# Substitutions in a nanobody against a RelE/ParE family toxin

The target is a type II toxin-antitoxin system RelE/ParE family toxin.

Target sequence: MAWHVELIPDAEAELLSLPPDMCARFLHIAEMLAEFGPQRVGMPHVRPLEGKLWEIRMTGWDGIARAIYVTRTGQRLVVLHVFVKKTQKTPRRAIETAVARMKED

Starting nanobody, numbered sequentially along the chain: QVQLQESGGGLVQPGGSLRLSCAASGFTFSKYDMYWVRQAPEKGLEWVSTILPDGSETYYKDSVKGRFTVSRDNAKNTLYLQMNSLKPEDAAQYYCAAANIIRGRLQAYRGQGTQVTVSS

Backbone model:
Amino acid sequence: MAWHVELIPDAEAELLSLPPDMCARFLHIAEMLAEFGPQRVGMPHVRPLEGKLWEIRMTGWDGIARAIYVTRTGQRLVVLHVFVKKTQKTPRRAIETAVARMKED
Amino acid sequence: QVQLQESGGGLVQPGGSLRLSCAASGFTFSKYDMYWVRQAPEKGLEWVSTILPDGSETYYKDSVKGRFTVSRDNAKNTLYLQMNSLKPEDAAQYYCAAANIIRGRLQAYRGQGTQVTVSS
């Protein structure tokens, strides 16, 4: 049962701007999501945010990064936003960015 | 047809060594991140190590740092994992995997795995 992991252009650019260790962490988690699906991968790699949004948790060696995604029909996992956490503040701005991008097709 | 075939697993005593290999075909090996993941019974998949496409950077799970060395030979399309000072908690099915993002889409492959057993 294969899932298709996709990134919208803005999210792909954000991923490519990450430190190499975080980018590598994303790729490893994305492969597990493609092979097993988001339900079977589960915590600690992914968790629900709000509404239809989920996050991939890239807690790495030198920092913390997150990728926000939705699932779409046809077993598609679409990454909407990739960002680095610099403080413990809420991810409200990140959620708003992802919501705005989710509405674009 | 893409293939990733792991080999080199087996039974070893604590403190022993094994070298895993993964032969790849059907894709451009040198363009992909390569990594090892493992799965013990009743546990989820656990990332072990990653090596970048050109081999310039390697990354390890903290518990294996200093004991495991990942490497690749892009001329032979082969990924390796040298495992030294093996512990009982290292016992698992070890999988070779490849991943890249091409035009916003994940291209990823995973082998069938090779078993590593550590017992005294």

The structures and outcomes here are computed rather than measured, so every effect on binding is a prediction.

## Step 1: L106D

In the nanobody's CDR3, L106 rests against target V5 and A30 and shares a backbone hydrogen bond with V5. The substitution turns it into aspartate.

By the model, the variant is far less likely to bind, and the starting design remains the current lead. No reliable pose emerges. The likely cost is pressing a charged carboxylate against nonpolar side chains.

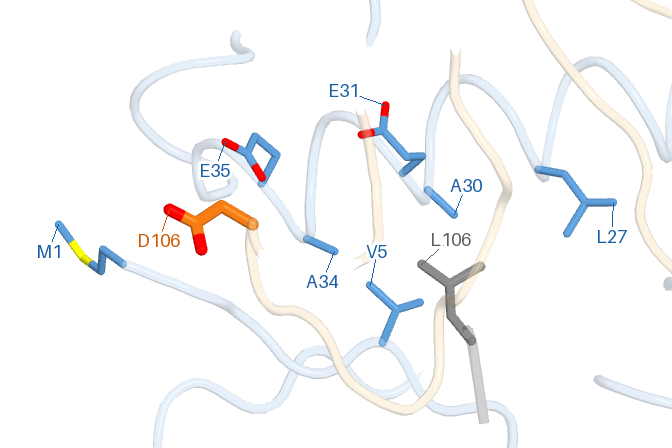
L106D laid onto the earlier pose, with the old side chain gray, the new one orange, and target residues including V5, A30 and E31 blue. Only one of the repeated predictions is pictured each time, with dashes for its possible hydrogen bonds; the text goes by what most predictions agree on, which may be fewer bonds.

## Step 2: Y109P

Proline replaces CDR3 residue Y109, which has no steady contact with the target.

Predicted binding becomes far less likely, so tyrosine stays. The variant cannot be placed with confidence. Proline restricts the backbone and lacks an amide hydrogen, so it may distort the loop that presents the contacting residues.

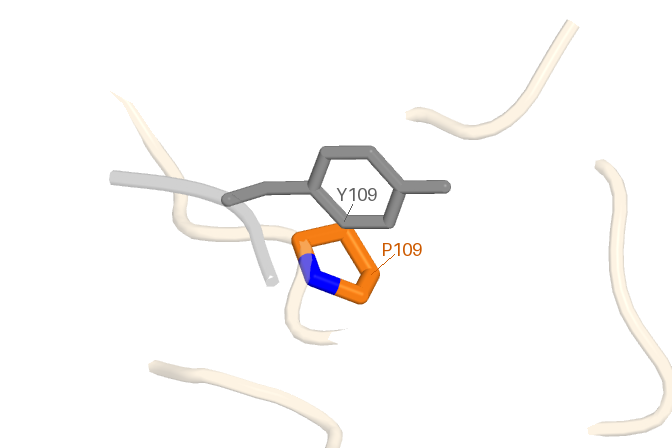
Y109P, with no target residue near enough to draw.

## Step 3: E57G

E57, in CDR2, makes no consistent target contact. It becomes glycine.

The model rates this design more likely to bind, and it becomes the current lead. G57 also stays clear of the target, but binder W47 gains contact with target R25, and binder L52 with target P20. Removing a charge or freeing the backbone may help nearby residues settle against the toxin.

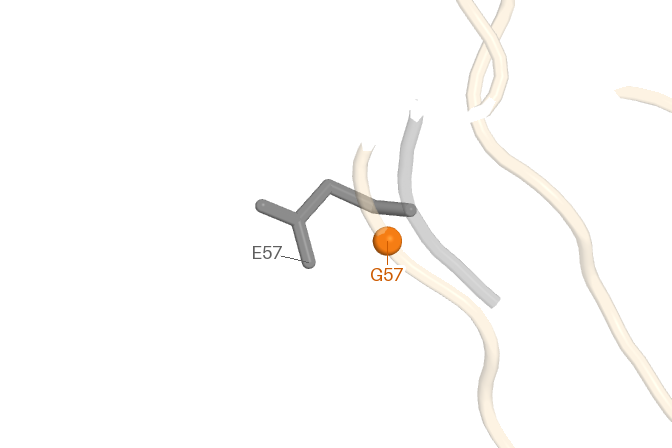
E57G, with no target residue within drawing range.

## Step 4: D33G

CDR1 residue D33 lies against target L27, on a helix. Glycine removes its side chain.

The result is far less likely to bind in the model and is dropped. G33 has no steady target contact. Lost packing, a looser CDR1 backbone, or both could be responsible.

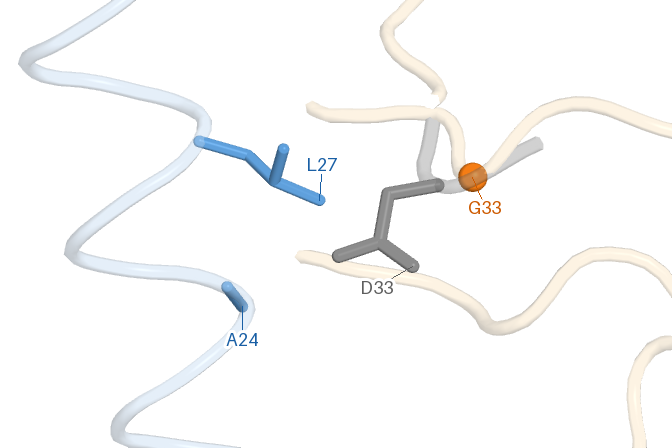
D33G beside target A24 and L27.

## Step 5: Y35K

In the current lead, Y35 of CDR1 touches target H28 and E31 and hydrogen-bonds to E31. Lysine takes its place.

Binding is predicted to be far less likely, and Y35 is retained. No dependable pose is found. Although lysine could in principle pair with target E31, its flexible chain is probably a poor replacement for a broad ring against the helix.

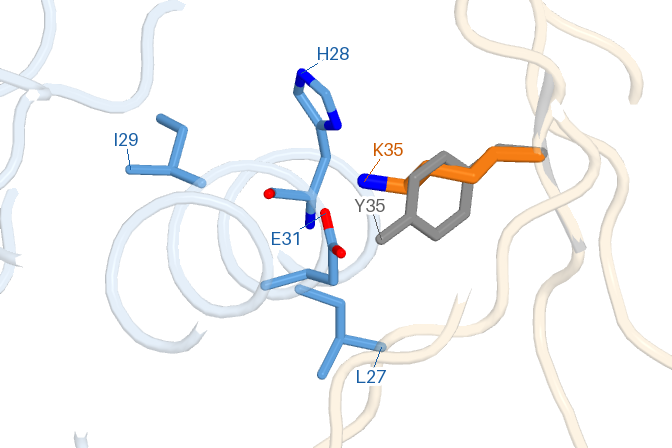
Y35K laid onto the earlier pose, near target L27, H28 and E31.

## Step 6: G104M

The backbone of G104, in CDR3, hydrogen-bonds to the backbone of target L7 and to target E12. The substitution introduces methionine.

The model finds this variant far less likely to bind, so glycine stays. The complex has no convincing arrangement. Glycine may permit a backbone shape or a close approach to the target strand that methionine cannot match.

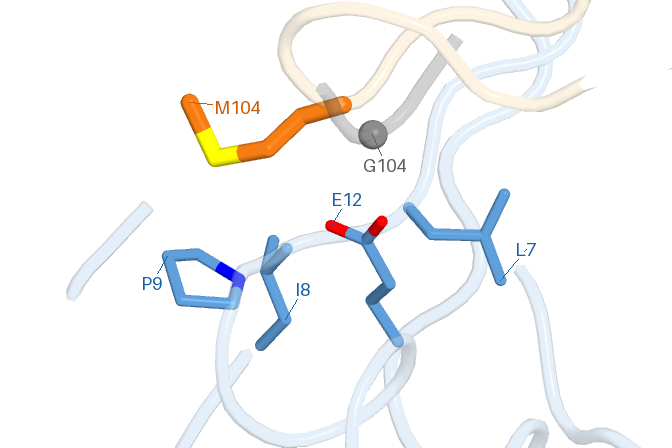
G104M with target L7, I8, P9 and E12.

## Step 7: A108S

A108, in CDR3, sits against target E31. Serine adds a hydroxyl to this small side chain.

This design is more likely to bind, by the model, and A108S joins E57G in the current lead. S108 still touches target E31. Binder Y59 gains contact with target A24, while the contacts gained in step 3 disappear. A small polar group plausibly suits the neighboring carboxylate, although no hydrogen bond to it appears in this structure.

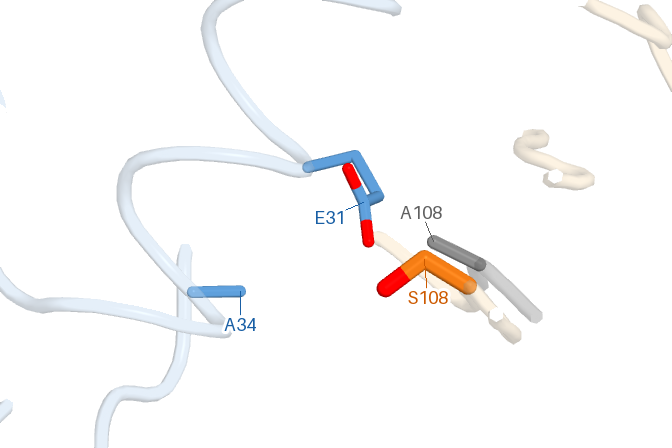
A108S near target E31 and A34.

## Step 8: D33W

Binder D33, which contacts target L27, now becomes tryptophan.

The predicted likelihood of binding is about unchanged, and the current lead keeps aspartate. W33 spreads across target C23, A24 and L27, and binder L52 reaches target P20. However, binder Y35 loses its packing and hydrogen bond with target E31, and binder Y59 leaves target A24. The gains and losses may cancel. Taken with D33G, this suggests that having a side chain here matters more than its charge.

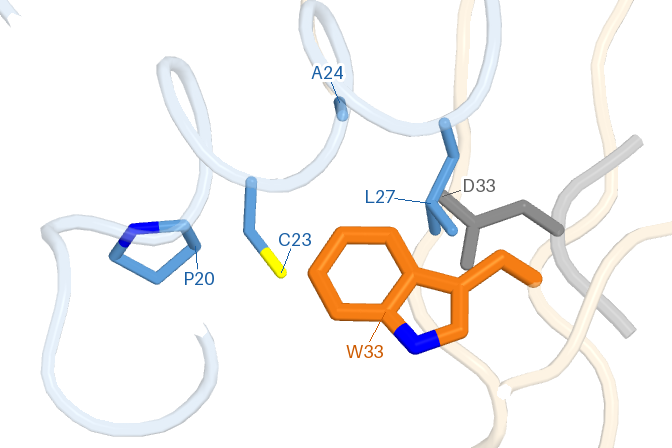
D33W with target P20, C23, A24 and L27.

## Step 9: R103N

R103, in CDR3, only grazes target E12. It is exchanged for the shorter, neutral asparagine.

By the model, binding is less likely, and the substitution is set aside. N103 makes the same marginal contact, so the contacts do not explain the decline.

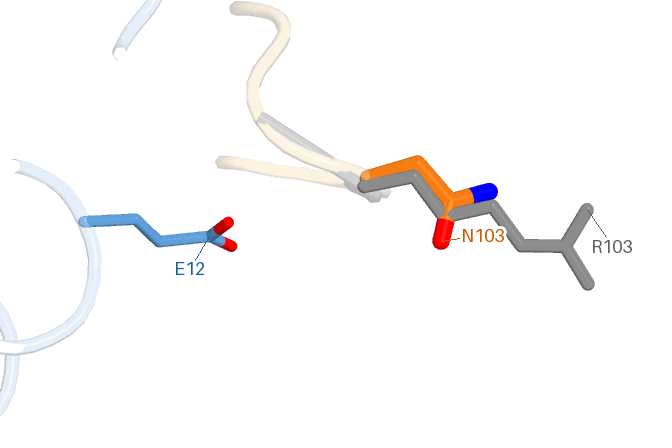
R103N beside target E12.

## Step 10: S56G

Glycine replaces S56, a CDR2 residue with no steady hold on the target.

The variant comes out less likely to bind in the model, so serine remains. G56 has no consistent contact either. One possibility is that a glycine directly beside G57 makes the loop too flexible.

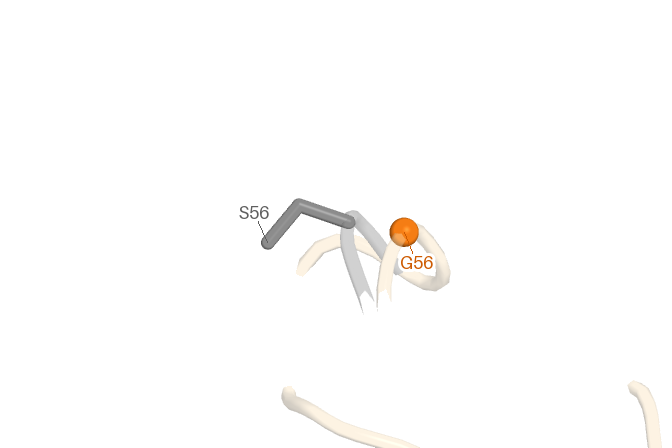
S56G, with no target residue close enough to show.

## Step 11: R103H

Binder R103, at the fringe of target E12, is changed to histidine.

The model judges this about as likely to bind as the current lead, which is kept. H103 likewise just brushes E12. Histidine is mostly neutral, so loss of positive charge alone seems an insufficient explanation for the asparagine result.

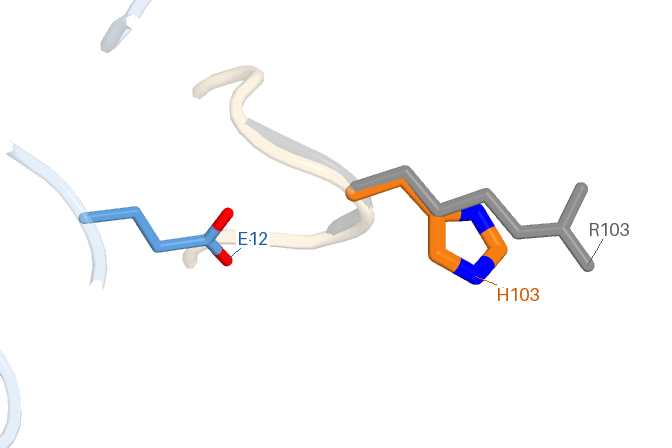
R103H beside target E12.

## Step 12: N100F

CDR3 residue N100 makes only glancing contact with target L27. It becomes phenylalanine.

Modeled binding is far less likely, and asparagine stays. No trustworthy pose is obtained. Although the nearby leucine is nonpolar, the ring may not fit here, or asparagine may help shape the loop.

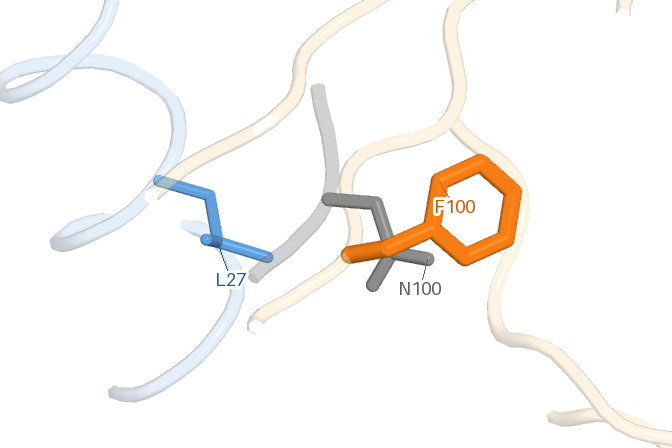
N100F near target L27.

## Step 13: A99P

A99, early in CDR3, leans on target L27. Proline is substituted for it.

This makes the design far less likely to bind, by the model, and it is discarded. Its placement on the target is uncertain. Proline's backbone constraints may disturb the base of the loop.

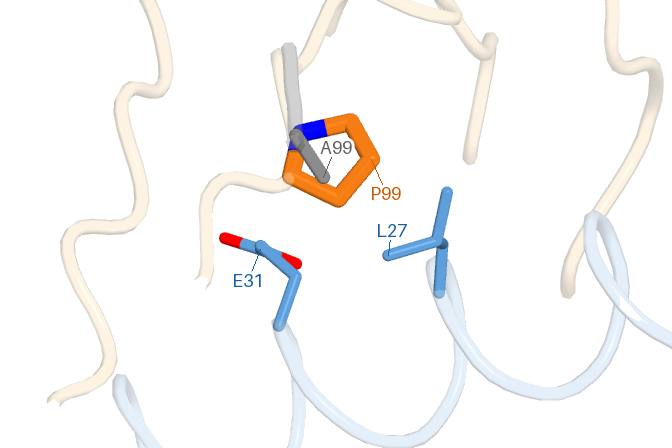
A99P laid onto the earlier pose, with target L27 and E31.

## Step 14: L106M

Binder L106, which meets target V5 and A30 and pairs with the V5 backbone, becomes methionine.

The model makes this variant far less likely to bind, so leucine is kept. M106 preserves those interactions and also reaches target E31, so the contacts do not account for the loss. With aspartate also disfavored, the position may need leucine's branched shape as well as its nonpolar character.

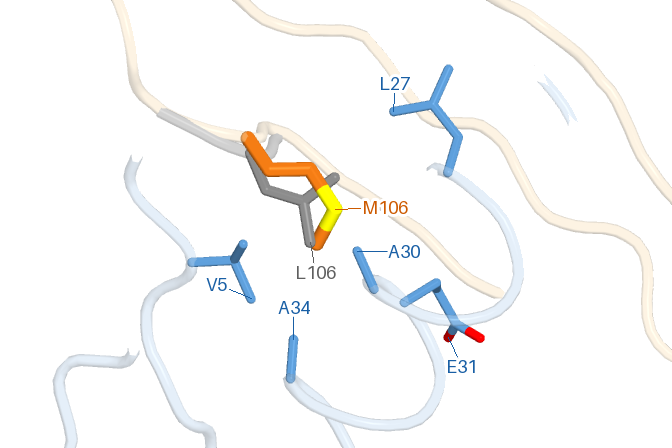
L106M among target V5, L27, A30, E31 and A34.

## Step 15: A99L

Leucine replaces binder A99, enlarging the side chain that touches target L27.

Binding is far less likely according to the model, and the current lead stands. There is no reliable pose to inspect. Leucine's particular shape may fit poorly, but this result does not establish a size limit.

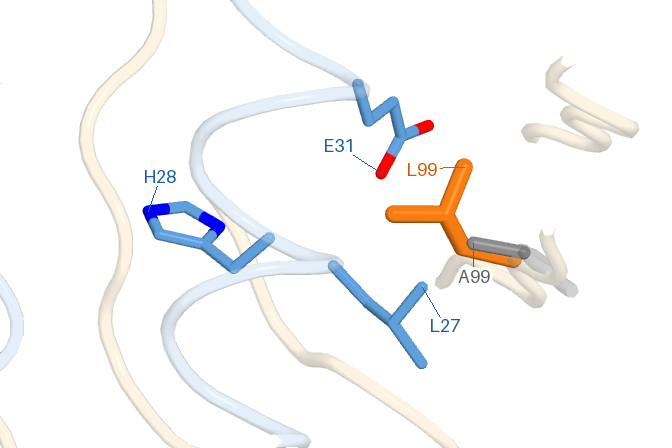
A99L near target L27, H28 and E31.

## Step 16: A99F

The same binder alanine, against target L27, becomes phenylalanine.

By the model, this design is far more likely to bind, and it becomes the current lead. F99 touches target L16, C23 and L27, and the pose shifts. Binder Y35 gains target L27 while losing target H28 and its hydrogen bond to E31. Framework residue W47 gains target P20 and D21, and binder D33 leaves target L27.

The flat ring probably fits a nonpolar patch on the helices in a way that branched leucine cannot. Poor results with proline and leucine thus do not rule out a position.

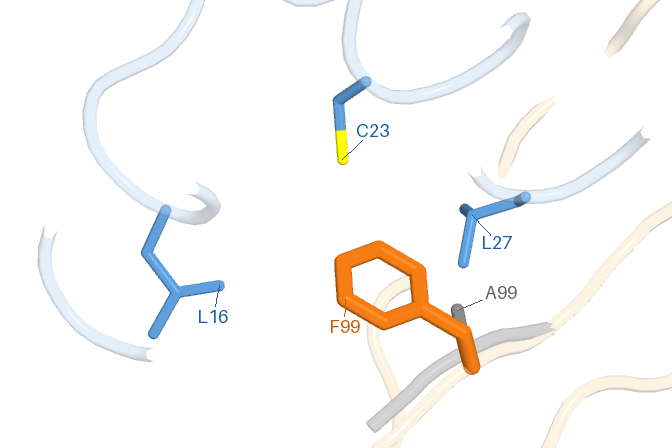
A99F with target L16, C23 and L27, the old binder laid onto the variant's pose.

## Step 17: R105G

In the current lead, CDR3 residue R105 lies against target H4 and forms a salt bridge with target E6. It is replaced by glycine.

The prediction is that binding becomes far less likely, so arginine stays. The variant finds no well-defined pose. Glycine cannot supply the packing or charge pairing, and it may also loosen the segment that runs along the target strand.

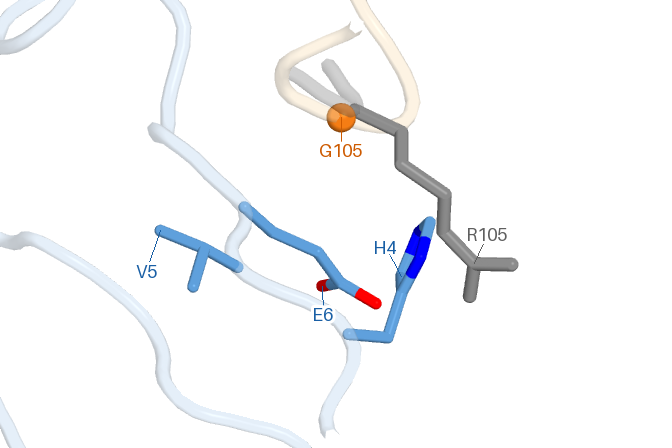
R105G with target H4, V5 and E6.

## The final design

The best design overall carries E57G, A108S and A99F. By the model, it is far more likely to bind than the starting nanobody, and its interface is predicted with confidence.

Final sequence: QVQLQESGGGLVQPGGSLRLSCAASGFTFSKYDMYWVRQAPEKGLEWVSTILPDGSGTYYKDSVKGRFTVSRDNAKNTLYLQMNSLKPEDAAQYYCAAFNIIRGRLQSYRGQGTQVTVSS

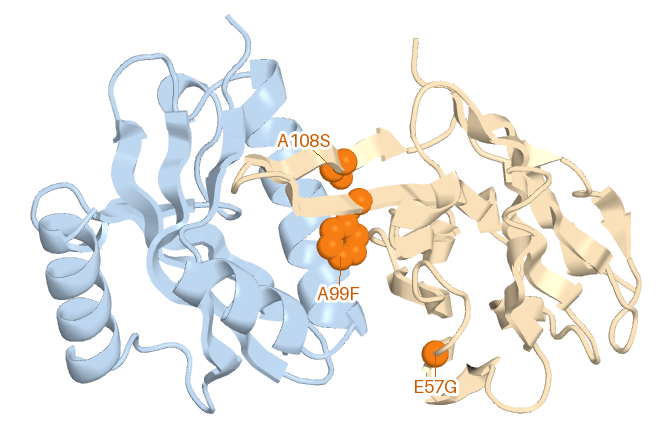
The final complex, with the target pale blue, the binder pale orange, and the side chains changed by E57G, A108S and A99F as orange spheres.

## What this target wants from a binder

The predictions favor a CDR3 that pairs with the target's strand, through backbone hydrogen bonds from binder G104 to target L7 and from binder L106 to target V5. Among the residues tried, they prefer glycine at 104, arginine at 105 opposite target E6, and leucine at 106. Binder I101, never varied, adds packing against target L7 and E12.

On the target's helices, the predictions favor aromatic side chains. Binder F99 covers target L16, C23 and L27, while binder Y35, W47 and Y59 together cover target P20, D21, A24 and L27. A small polar residue suits binder position 108, where serine hydrogen-bonds to target E31 in the final pose. Glycine at binder position 57 appears to help indirectly.

In the binder, the predictions argue against proline at 99 or 109, leucine at 99, phenylalanine at 100, lysine at 35, asparagine at 103, methionine at 104 or 106, aspartate at 106, and glycine at 33, 56 or 105. All of these except R105G were assessed before the pose shifted, so they may not carry over unchanged to the final design.